# Side-chain replacements in a minibinder against an ATP12 family chaperone

The target was a bacterial ATP12 family chaperone protein.

Target sequence: ASKIALPKRFYANVSVAPRDDAFAILLDGRPVRTPRQSPLALPTREAADLVAEEWRAQAELIDPSTMPVTRLVNAAIDEGSI

Starting minibinder sequence: MSKRMKRIVKILGKFAKAYIKRYKKKTKDPKKIRRFARRLMRRVKEVILEILLKVIKEELEEEENN

In silico complex, binder last:
């Protein structure tokens, strides 16, 4: 369809874990990946906490329009790896 | 609200600075570094504006309902 169905929230817990000089976002202990499949990890804890807050705030569906910081970080990672 | 926005701006500014610093370690071409930094800062500004506009919209809707 022209409107993409939003995925259901599949996780209960969101955490931030240090990984090599960065901070990874974990959903039920599993790392989030960017659209290009890189680990979603940020160089600063406070920014990782903002991302984690967005993931915690999702209701029944994961809605990217409510997650601008996550979208920024995904773009930074995926654009920087090319 | 203003306090929240100041916090977000500070956090995203520090994020951008840290990420550009990491990019510099991986990429030595000054032209690529300047282009990456410019694009990242533009996206940061866009996100800050997006968040601010949502906050203003929510405040206006609350006033209409009260």
């Amino acid at each position: 369809a022209s409107k993409i169905a939003l995925p259901k929230r599949f996780y209960a817990n969101v955490s931030v874990a240090p990984r090599d000089d960065a901070f990874a976002i974990l959903l039920d202990g599993r790392p989030v990946r960017t659209p290009r499949q890189s680990p979603l990890a940020l160089p600063t804890r406070e920014a990782a906490d903002l991302v984690a807050e967005e993931w915690r705030a999702q209701a029944e569906l994961i809605d990217p329009s409510t997650m601008p910081v996550t979208r920024l970080v995904n773009a930074a990672i995926d654009e920087g790896s090319i | 609200m203003s306090k929240r926005m100041k916090r977000i701006v500070k956090i995203l500014g520090k994020f951008a600075k840290a990420y550009i610093k990491r990019y510099k370690k991986k990429t030595k071409d000054p032209k690529k570094i300047r282009r990456f930094a410019r694009r990242l800062m533009r996206r940061v500004k866009e996100v800050i504006l997006e968040i601010l506009l949502k906050v203003i919209k929510e405040e206006l809707e609350e006033e209409e309902n009260n």

All structures and binding effects described here were predicted by computation, and none was measured.

## 1. Val47→Thr

Val47→Thr, in the binder's second helix, was predicted to be helpful and became the running best. Valine had rested against target Pro68, whereas threonine also reached target Val69 and Leu72. Elsewhere, binder Leu12 came against target Leu72, and binder Arg43 against target Glu79. Threonine keeps valine's compact, branched shape but trades a methyl for a hydroxyl. No hydrogen bond to the target appeared at this position, so the benefit may have come from better seating on this nonpolar patch.

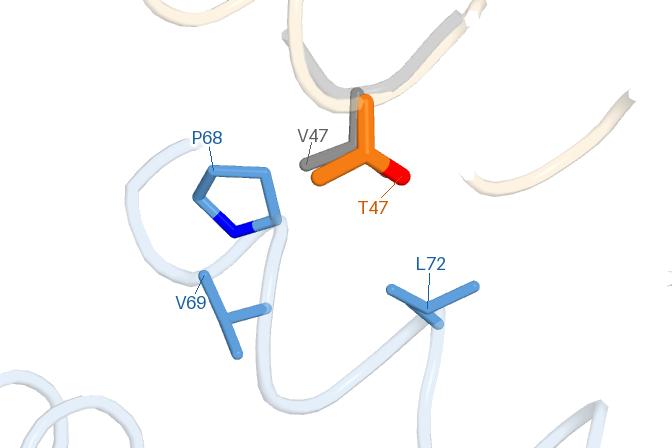
Val47→Thr, with the old side chain in gray, the new one in orange, and target Pro68, Val69 and Leu72 in blue. Each close-up shows one of several predicted models, with close polar atoms joined by dashes; the text goes by what most predictions agree on, which may be fewer bonds.

## 2. Tyr19→Met

The variant adding Tyr19→Met, in the first helix, came out ahead in the prediction. Methionine kept tyrosine's target partners, Pro43, Ala76 and Ile77. Around it, binder Phe15 gained contact with target Ala76, and target Glu79 gained packing from binder Phe36 and a salt bridge from binder Arg39, although binder Arg22 loosened from target Pro43. A flexible, nonpolar chain may have fitted this hydrophobic spot better than a rigid ring, letting its neighbors settle. The running best now carried Val47→Thr/Tyr19→Met.

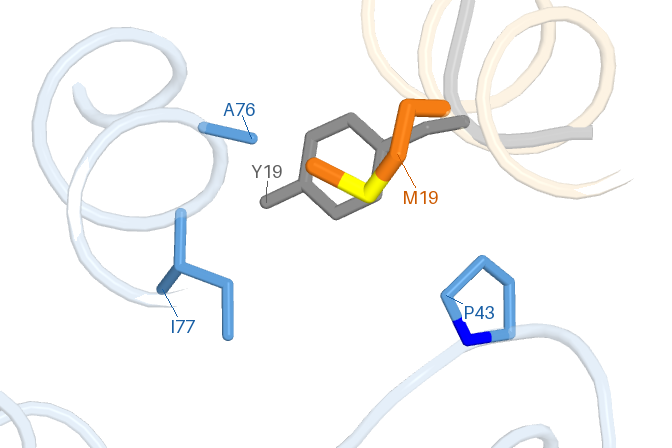
Tyr19→Met beside target Pro43, Ala76 and Ile77.

## 3. Lys24→Ala

Lys24→Ala, in the first helix, was predicted to be harmless but brought no gain, so it was not carried forward. Neither residue had a lasting contact with the target, which probably explains why the long, charged chain was dispensable. Binder Arg22 regained its packing against target Pro43, while the salt bridge from binder Arg39 to target Glu79 disappeared.

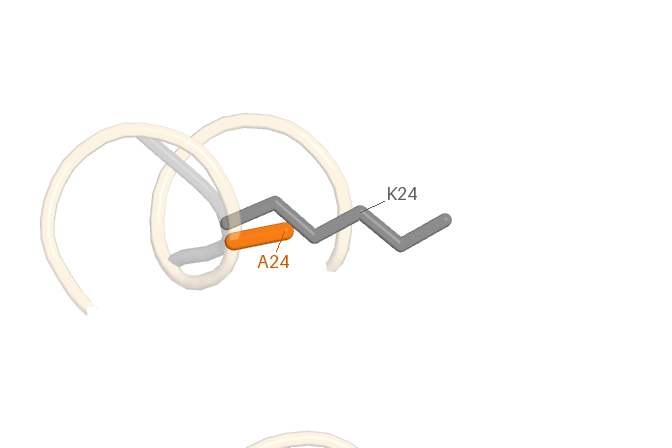
Lys24→Ala, with no target residue near enough to be drawn.

## 4. Tyr23→Phe

With Tyr23→Phe in the first helix, the design came out level with the running best in the prediction. Both rings lay against target Gly80, where the lack of a side chain leaves the backbone accessible to a flat partner. The ring seemed sufficient for this contact, with little contribution from the hydroxyl. The binder kept Tyr23.

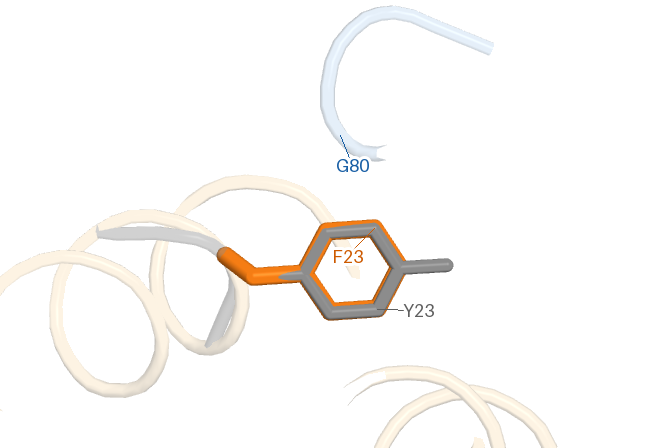
Tyr23→Phe next to target Gly80.

## 5. Met19→Arg

The first-helix replacement Met19→Arg was predicted to be harmful. Arginine held on to target Ile77 but gave up methionine's contacts with target Pro43 and Ala76. Binder Phe15 also lost target Ala47, and binder Arg39 lost its bridge to target Glu79. A new salt bridge between binder Arg4 and target Glu53 did not make up the difference.

Arginine is flexible too, so flexibility alone was evidently insufficient here. Its charged tip probably suited this nonpolar surface poorly, and methionine stayed.

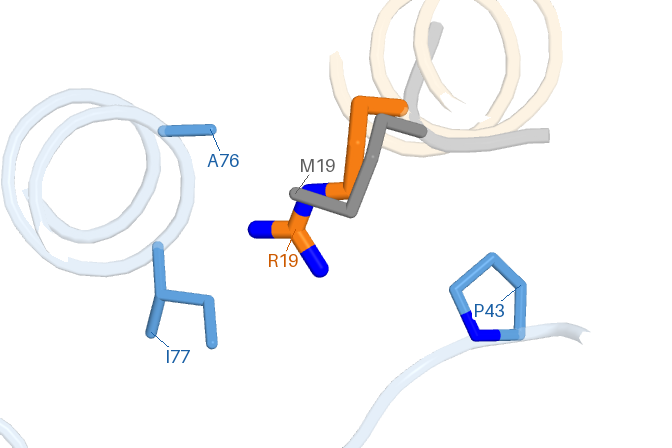
Met19→Arg with target Pro43, Ala76 and Ile77.

## 6. Lys14→Asn

Lys14→Asn, in the first helix, made no appreciable difference to the prediction and was not adopted. Lysine had only grazed target Thr44, and the shorter, neutral asparagine did the same, suggesting a peripheral position. The bridge between binder Arg39 and target Glu79 dropped out without evident cost.

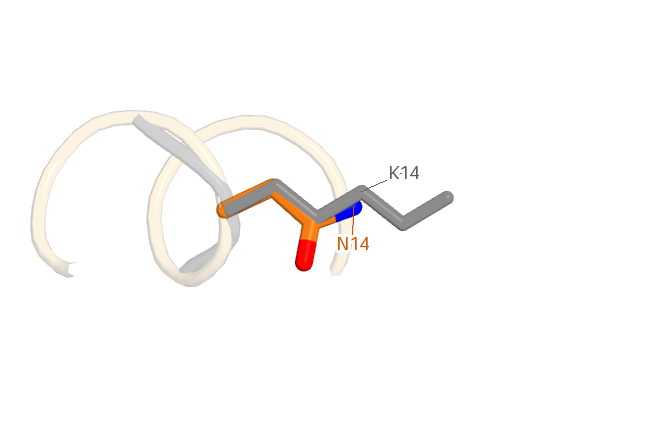
Lys14→Asn, with no target residue within drawing distance.

## 7. Lys10→Arg

The prediction put Lys10→Arg, in the first helix, on a par with the running best. Lysine had no consistent target partner, while arginine formed a salt bridge with target Glu46. Exposed charge pairs often yield little because both groups are already well solvated by water, which may have been the case here. The binder retained Lys10.

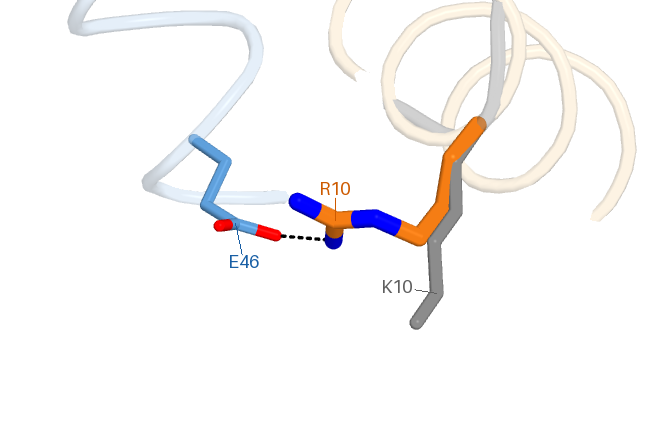
Lys10→Arg and target Glu46.

## 8. Lys54→Asp

Reversing a charge in the second helix with Lys54→Asp was predicted to be harmless. Lysine had donated a hydrogen bond to the backbone of target Ser65. Aspartate, shorter and unable to donate that bond, made no persistent contact, and binder Arg39 also lost its bridge to target Glu79. Neither polar link appeared essential, but without a gain the running best was unchanged.

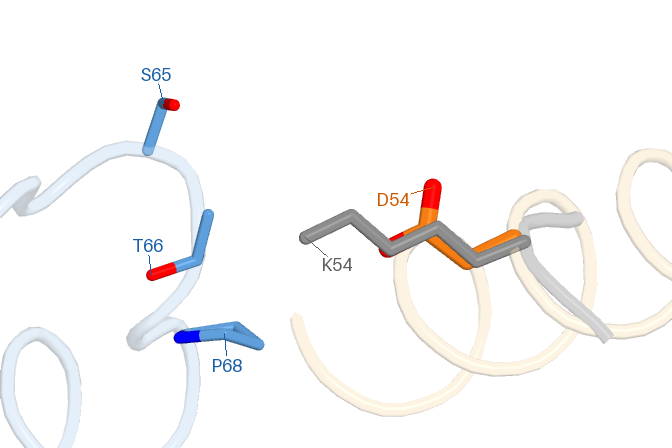
Lys54→Asp near target Ser65, Thr66 and Pro68.

## 9. Lys32→Arg

Lys32→Arg, in the second helix, came out neither ahead nor behind in the prediction. Lysine had made no regular contact with the target, and arginine merely brushed target Ile82. With the charge preserved, so slight a touch probably added too little to matter, and the replacement was set aside.

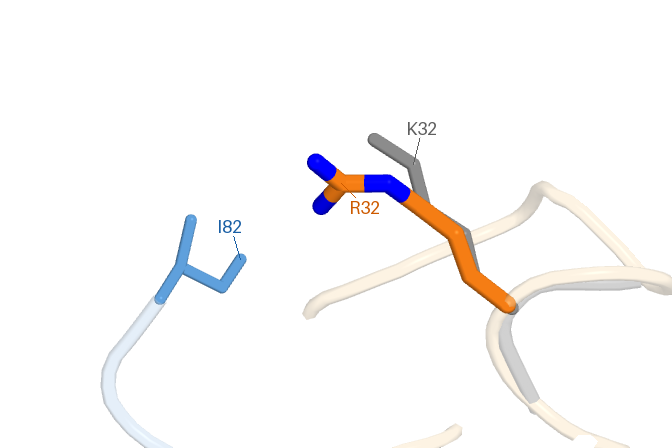
Lys32→Arg alongside target Ile82.

## 10. Ala16→Leu

The variant with Ala16→Leu in the first helix was predicted to bind about as well as the running best. Neither side chain engaged the target in a sustained way, although binder Leu40 gained contact with target Ala76. There seemed to be room for extra hydrophobic bulk but no reward for it, and alanine remained.

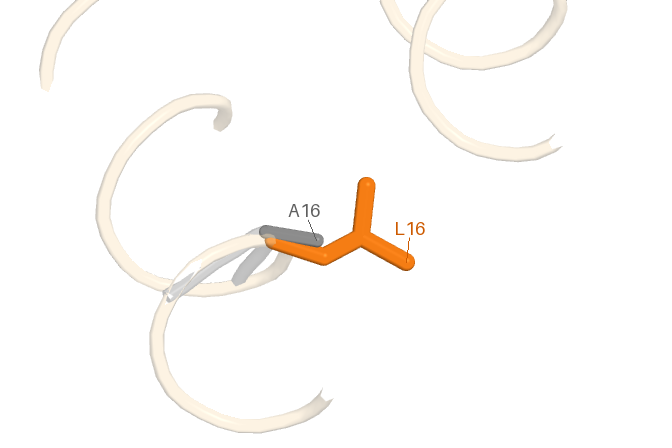
Ala16→Leu, with no target residue close enough to show.

## 11. Lys21→Arg

Lys21→Arg, also in the first helix, was neutral in the prediction and was not kept. Neither residue had a stable target partner, and contacts elsewhere were unchanged. This was consistent with exchanging one long, positive side chain for another outside the binding surface.

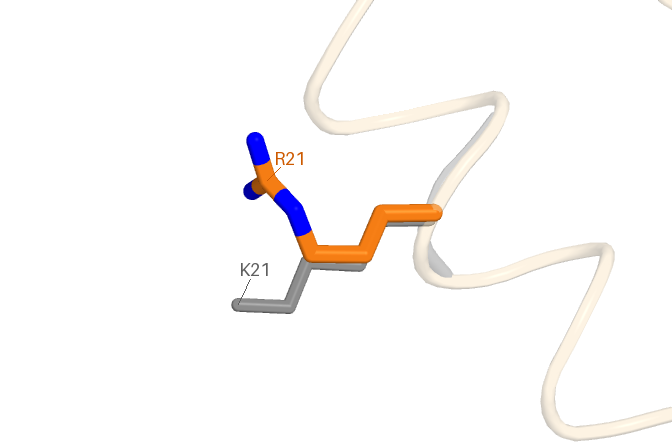
Lys21→Arg, without any target residue near enough to draw.

## 12. Arg22→Lys

The prediction for Arg22→Lys, in the first helix, roughly matched that for the running best. By this stage arginine only skimmed target Ala41, Pro43 and Ile77, and lysine kept no dependable contact at all. Binder Arg39 also parted from target Glu79. Arginine's glancing contacts apparently contributed little, though it remained in the design.

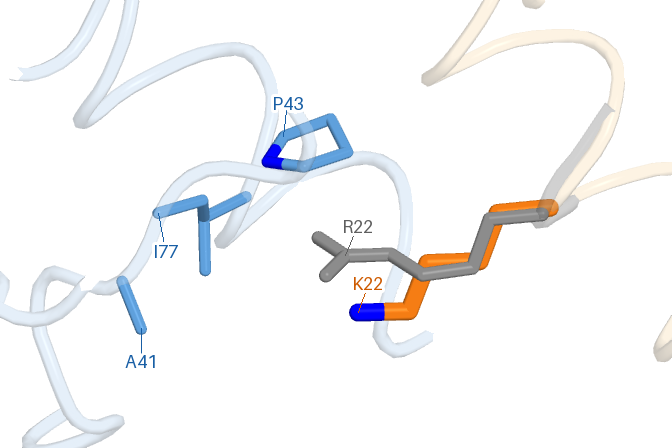
Arg22→Lys near target Ala41, Pro43 and Ile77.

## 13. Phe15→Leu

Phe15→Leu, in the first helix, was predicted to be harmless, with no advantage over the running best. Phenylalanine had spanned target Leu42, Pro43 and Ala47 on one side and target Leu72, Val73 and Ala76 on the other. The smaller leucine kept only the former group. Also lost were the links from binder Met19, Arg39 and Lys54 to target Ile77, Glu79 and Ser65, respectively, while binder Arg22 returned to target Pro43.

The contacts did not explain why these losses cost so little, though leucine did preserve the position's hydrophobic character. The binder kept Phe15.

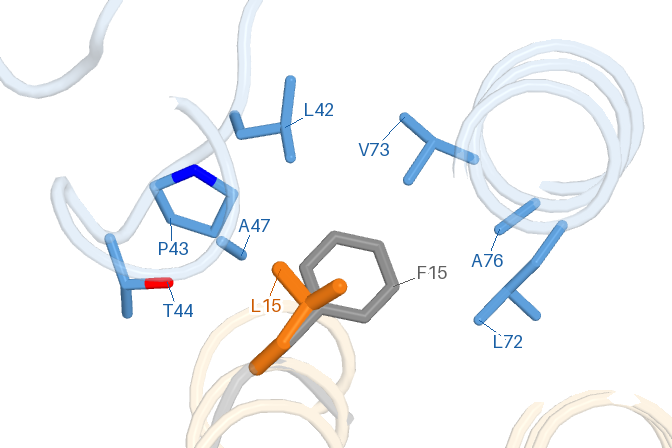
Phe15→Leu among target Leu42, Pro43, Thr44, Ala47, Leu72, Val73 and Ala76.

## 14. Lys14→Arg

Lys14→Arg left the prediction essentially unchanged and was not taken forward. Like lysine and asparagine at this first-helix position, arginine made only marginal contact with target Thr44. Their similar outcomes suggested that the target was largely indifferent to the length or positive charge of a polar side chain here.

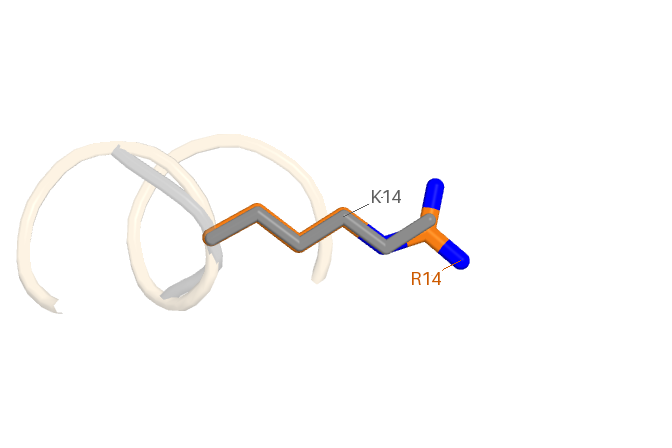
Lys14→Arg, with no target residue close enough to appear.

## 15. Leu12→Glu

With Leu12→Glu in the first helix, the design came out behind in the prediction. Leucine had sat against target Leu72, whereas glutamate made only faint contact with target Val69 and Leu72. Binder Phe15 lost its hold on target Leu72 as well. A carboxylate is costly to remove from water, and these nonpolar residues offer it no compensating partner, which probably accounted for the setback. Leucine was retained.

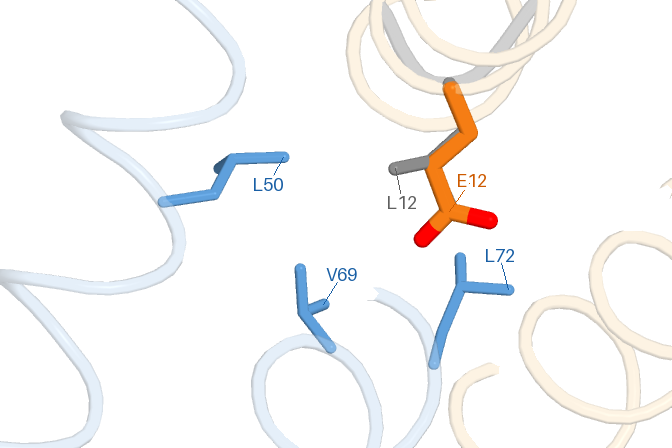
Leu12→Glu with target Leu50, Val69 and Leu72.

## 16. Arg39→Glu

The second-helix charge reversal Arg39→Glu was predicted to be harmless, though no better than the running best, which kept arginine. The salt bridge to target Glu79 gave way to a slight contact between the two glutamates. This bridge had already vanished in several neutral variants, and removing it directly strengthened the inference that it contributed little.

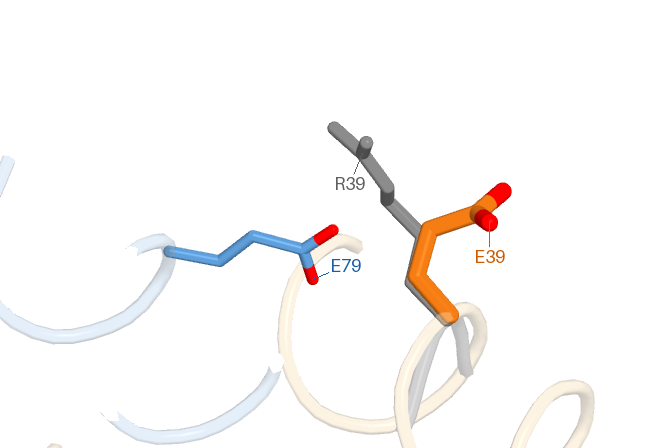
Arg39→Glu beside target Glu79.

## 17. Phe36→Ile

Phe36→Ile, in the second helix, finished even with the running best in the prediction. The ring had covered target Glu79 and Gly80, while isoleucine reached only the glycine. Binder Arg22 and Tyr23 gained hydrogen bonds to the backbones of target Ala41 and Ala76, respectively. These may have offset the reduced packing, or all the changes may have been minor. Phenylalanine stayed.

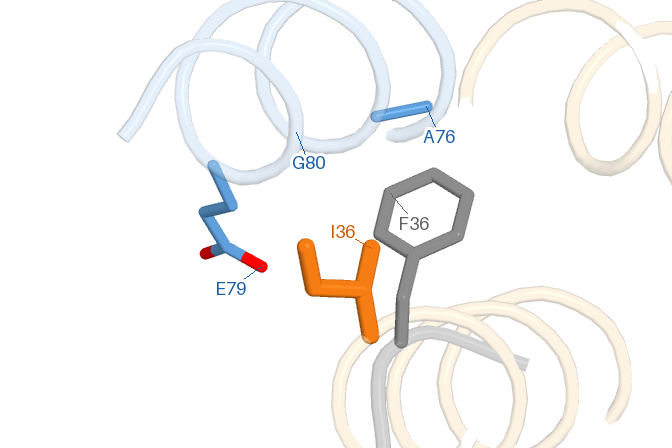
Phe36→Ile near target Ala76, Glu79 and Gly80.

## 18. Arg43→Gln

Neither benefit nor harm was predicted for Arg43→Gln in the second helix. Arginine had lain along target Ala75 and Glu79 and formed a salt bridge with the latter. The shorter, uncharged glutamine only lightly met target Leu72, Ala75 and Glu79. This charge pair also seemed dispensable, perhaps because binder Arg39 still paired with the same glutamate. The replacement was not adopted.

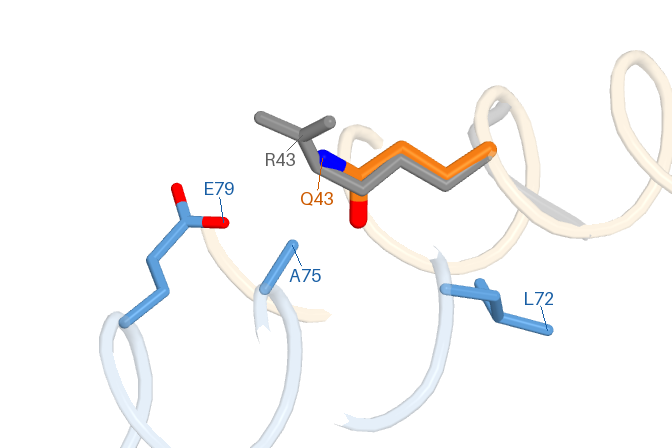
Arg43→Gln with target Leu72, Ala75 and Glu79.

## 19. Thr47→Phe

Thr47→Phe, in the second helix, was predicted to be harmful. Phenylalanine met the same target residues as threonine: Pro68, Val69 and Leu72. However, binder Leu12 and Phe15 both lost target Leu72, and binder Glu50 lost target Pro68, while binder Ile8 gained target Leu50. The bulky ring may have propped the surfaces apart, keeping its own contacts at its neighbors' expense. Threonine was kept.

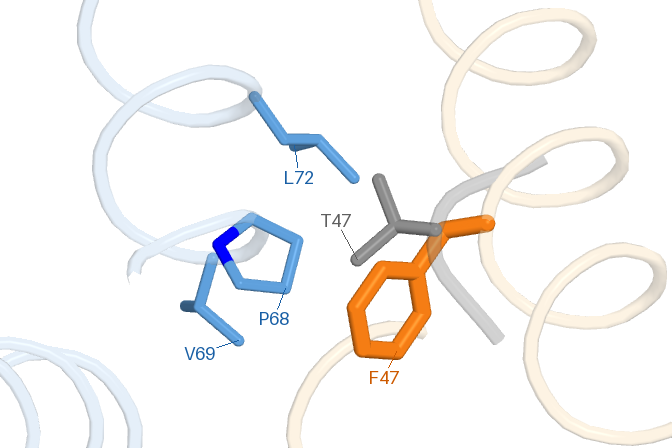
Thr47→Phe against target Pro68, Val69 and Leu72.

## The best design

The best design overall was variant 2, carrying Val47→Thr/Tyr19→Met. It came out far ahead of the starting design in the prediction, and its interface was modelled with confidence.

Final sequence: MSKRMKRIVKILGKFAKAMIKRYKKKTKDPKKIRRFARRLMRRVKETILEILLKVIKEELEEEENN

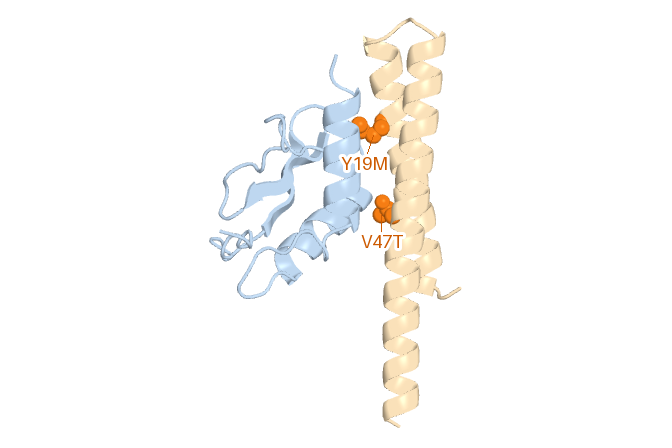
The whole final complex, with the target in pale blue, the binder in pale orange and the side chains from Val47→Thr/Tyr19→Met as orange spheres.

## What this target wants from a binder

The predictions favored a closely fitted, largely nonpolar interface built from both binder helices. Binder position 47, facing target Pro68, Val69 and Leu72, did best with compact threonine, ahead of both valine and bulky phenylalanine. Binder position 19, facing target Pro43, Ala76 and Ile77, did best with flexible, uncharged methionine. At binder position 12, hydrophobic leucine was preferred to glutamate against target Leu72.

Binder Phe15 spanned the hydrophobic surface, though leucine served about as well. Near target Gly80, binder position 23 accepted tyrosine or phenylalanine, and position 36 accepted phenylalanine or isoleucine. Binder Ile11, Ala18, Val44 and Ile51 completed the nonpolar face but were never varied, so their preferences remained unknown.

The surrounding polar contacts appeared to matter less. Adding a salt bridge to target Glu46 brought no predicted gain, and giving up either bridge to target Glu79, or the hydrogen bond to target Ser65, brought no clear loss. The bridges from binder Arg7 to target Glu46 and from binder Glu50 to target Arg71 went untested.

The predictions argued against arginine at binder position 19, glutamate at position 12 and a large ring at position 47. More broadly, they favored keeping charge off the target's nonpolar patches and choosing side chains that leave their neighbors room to pack.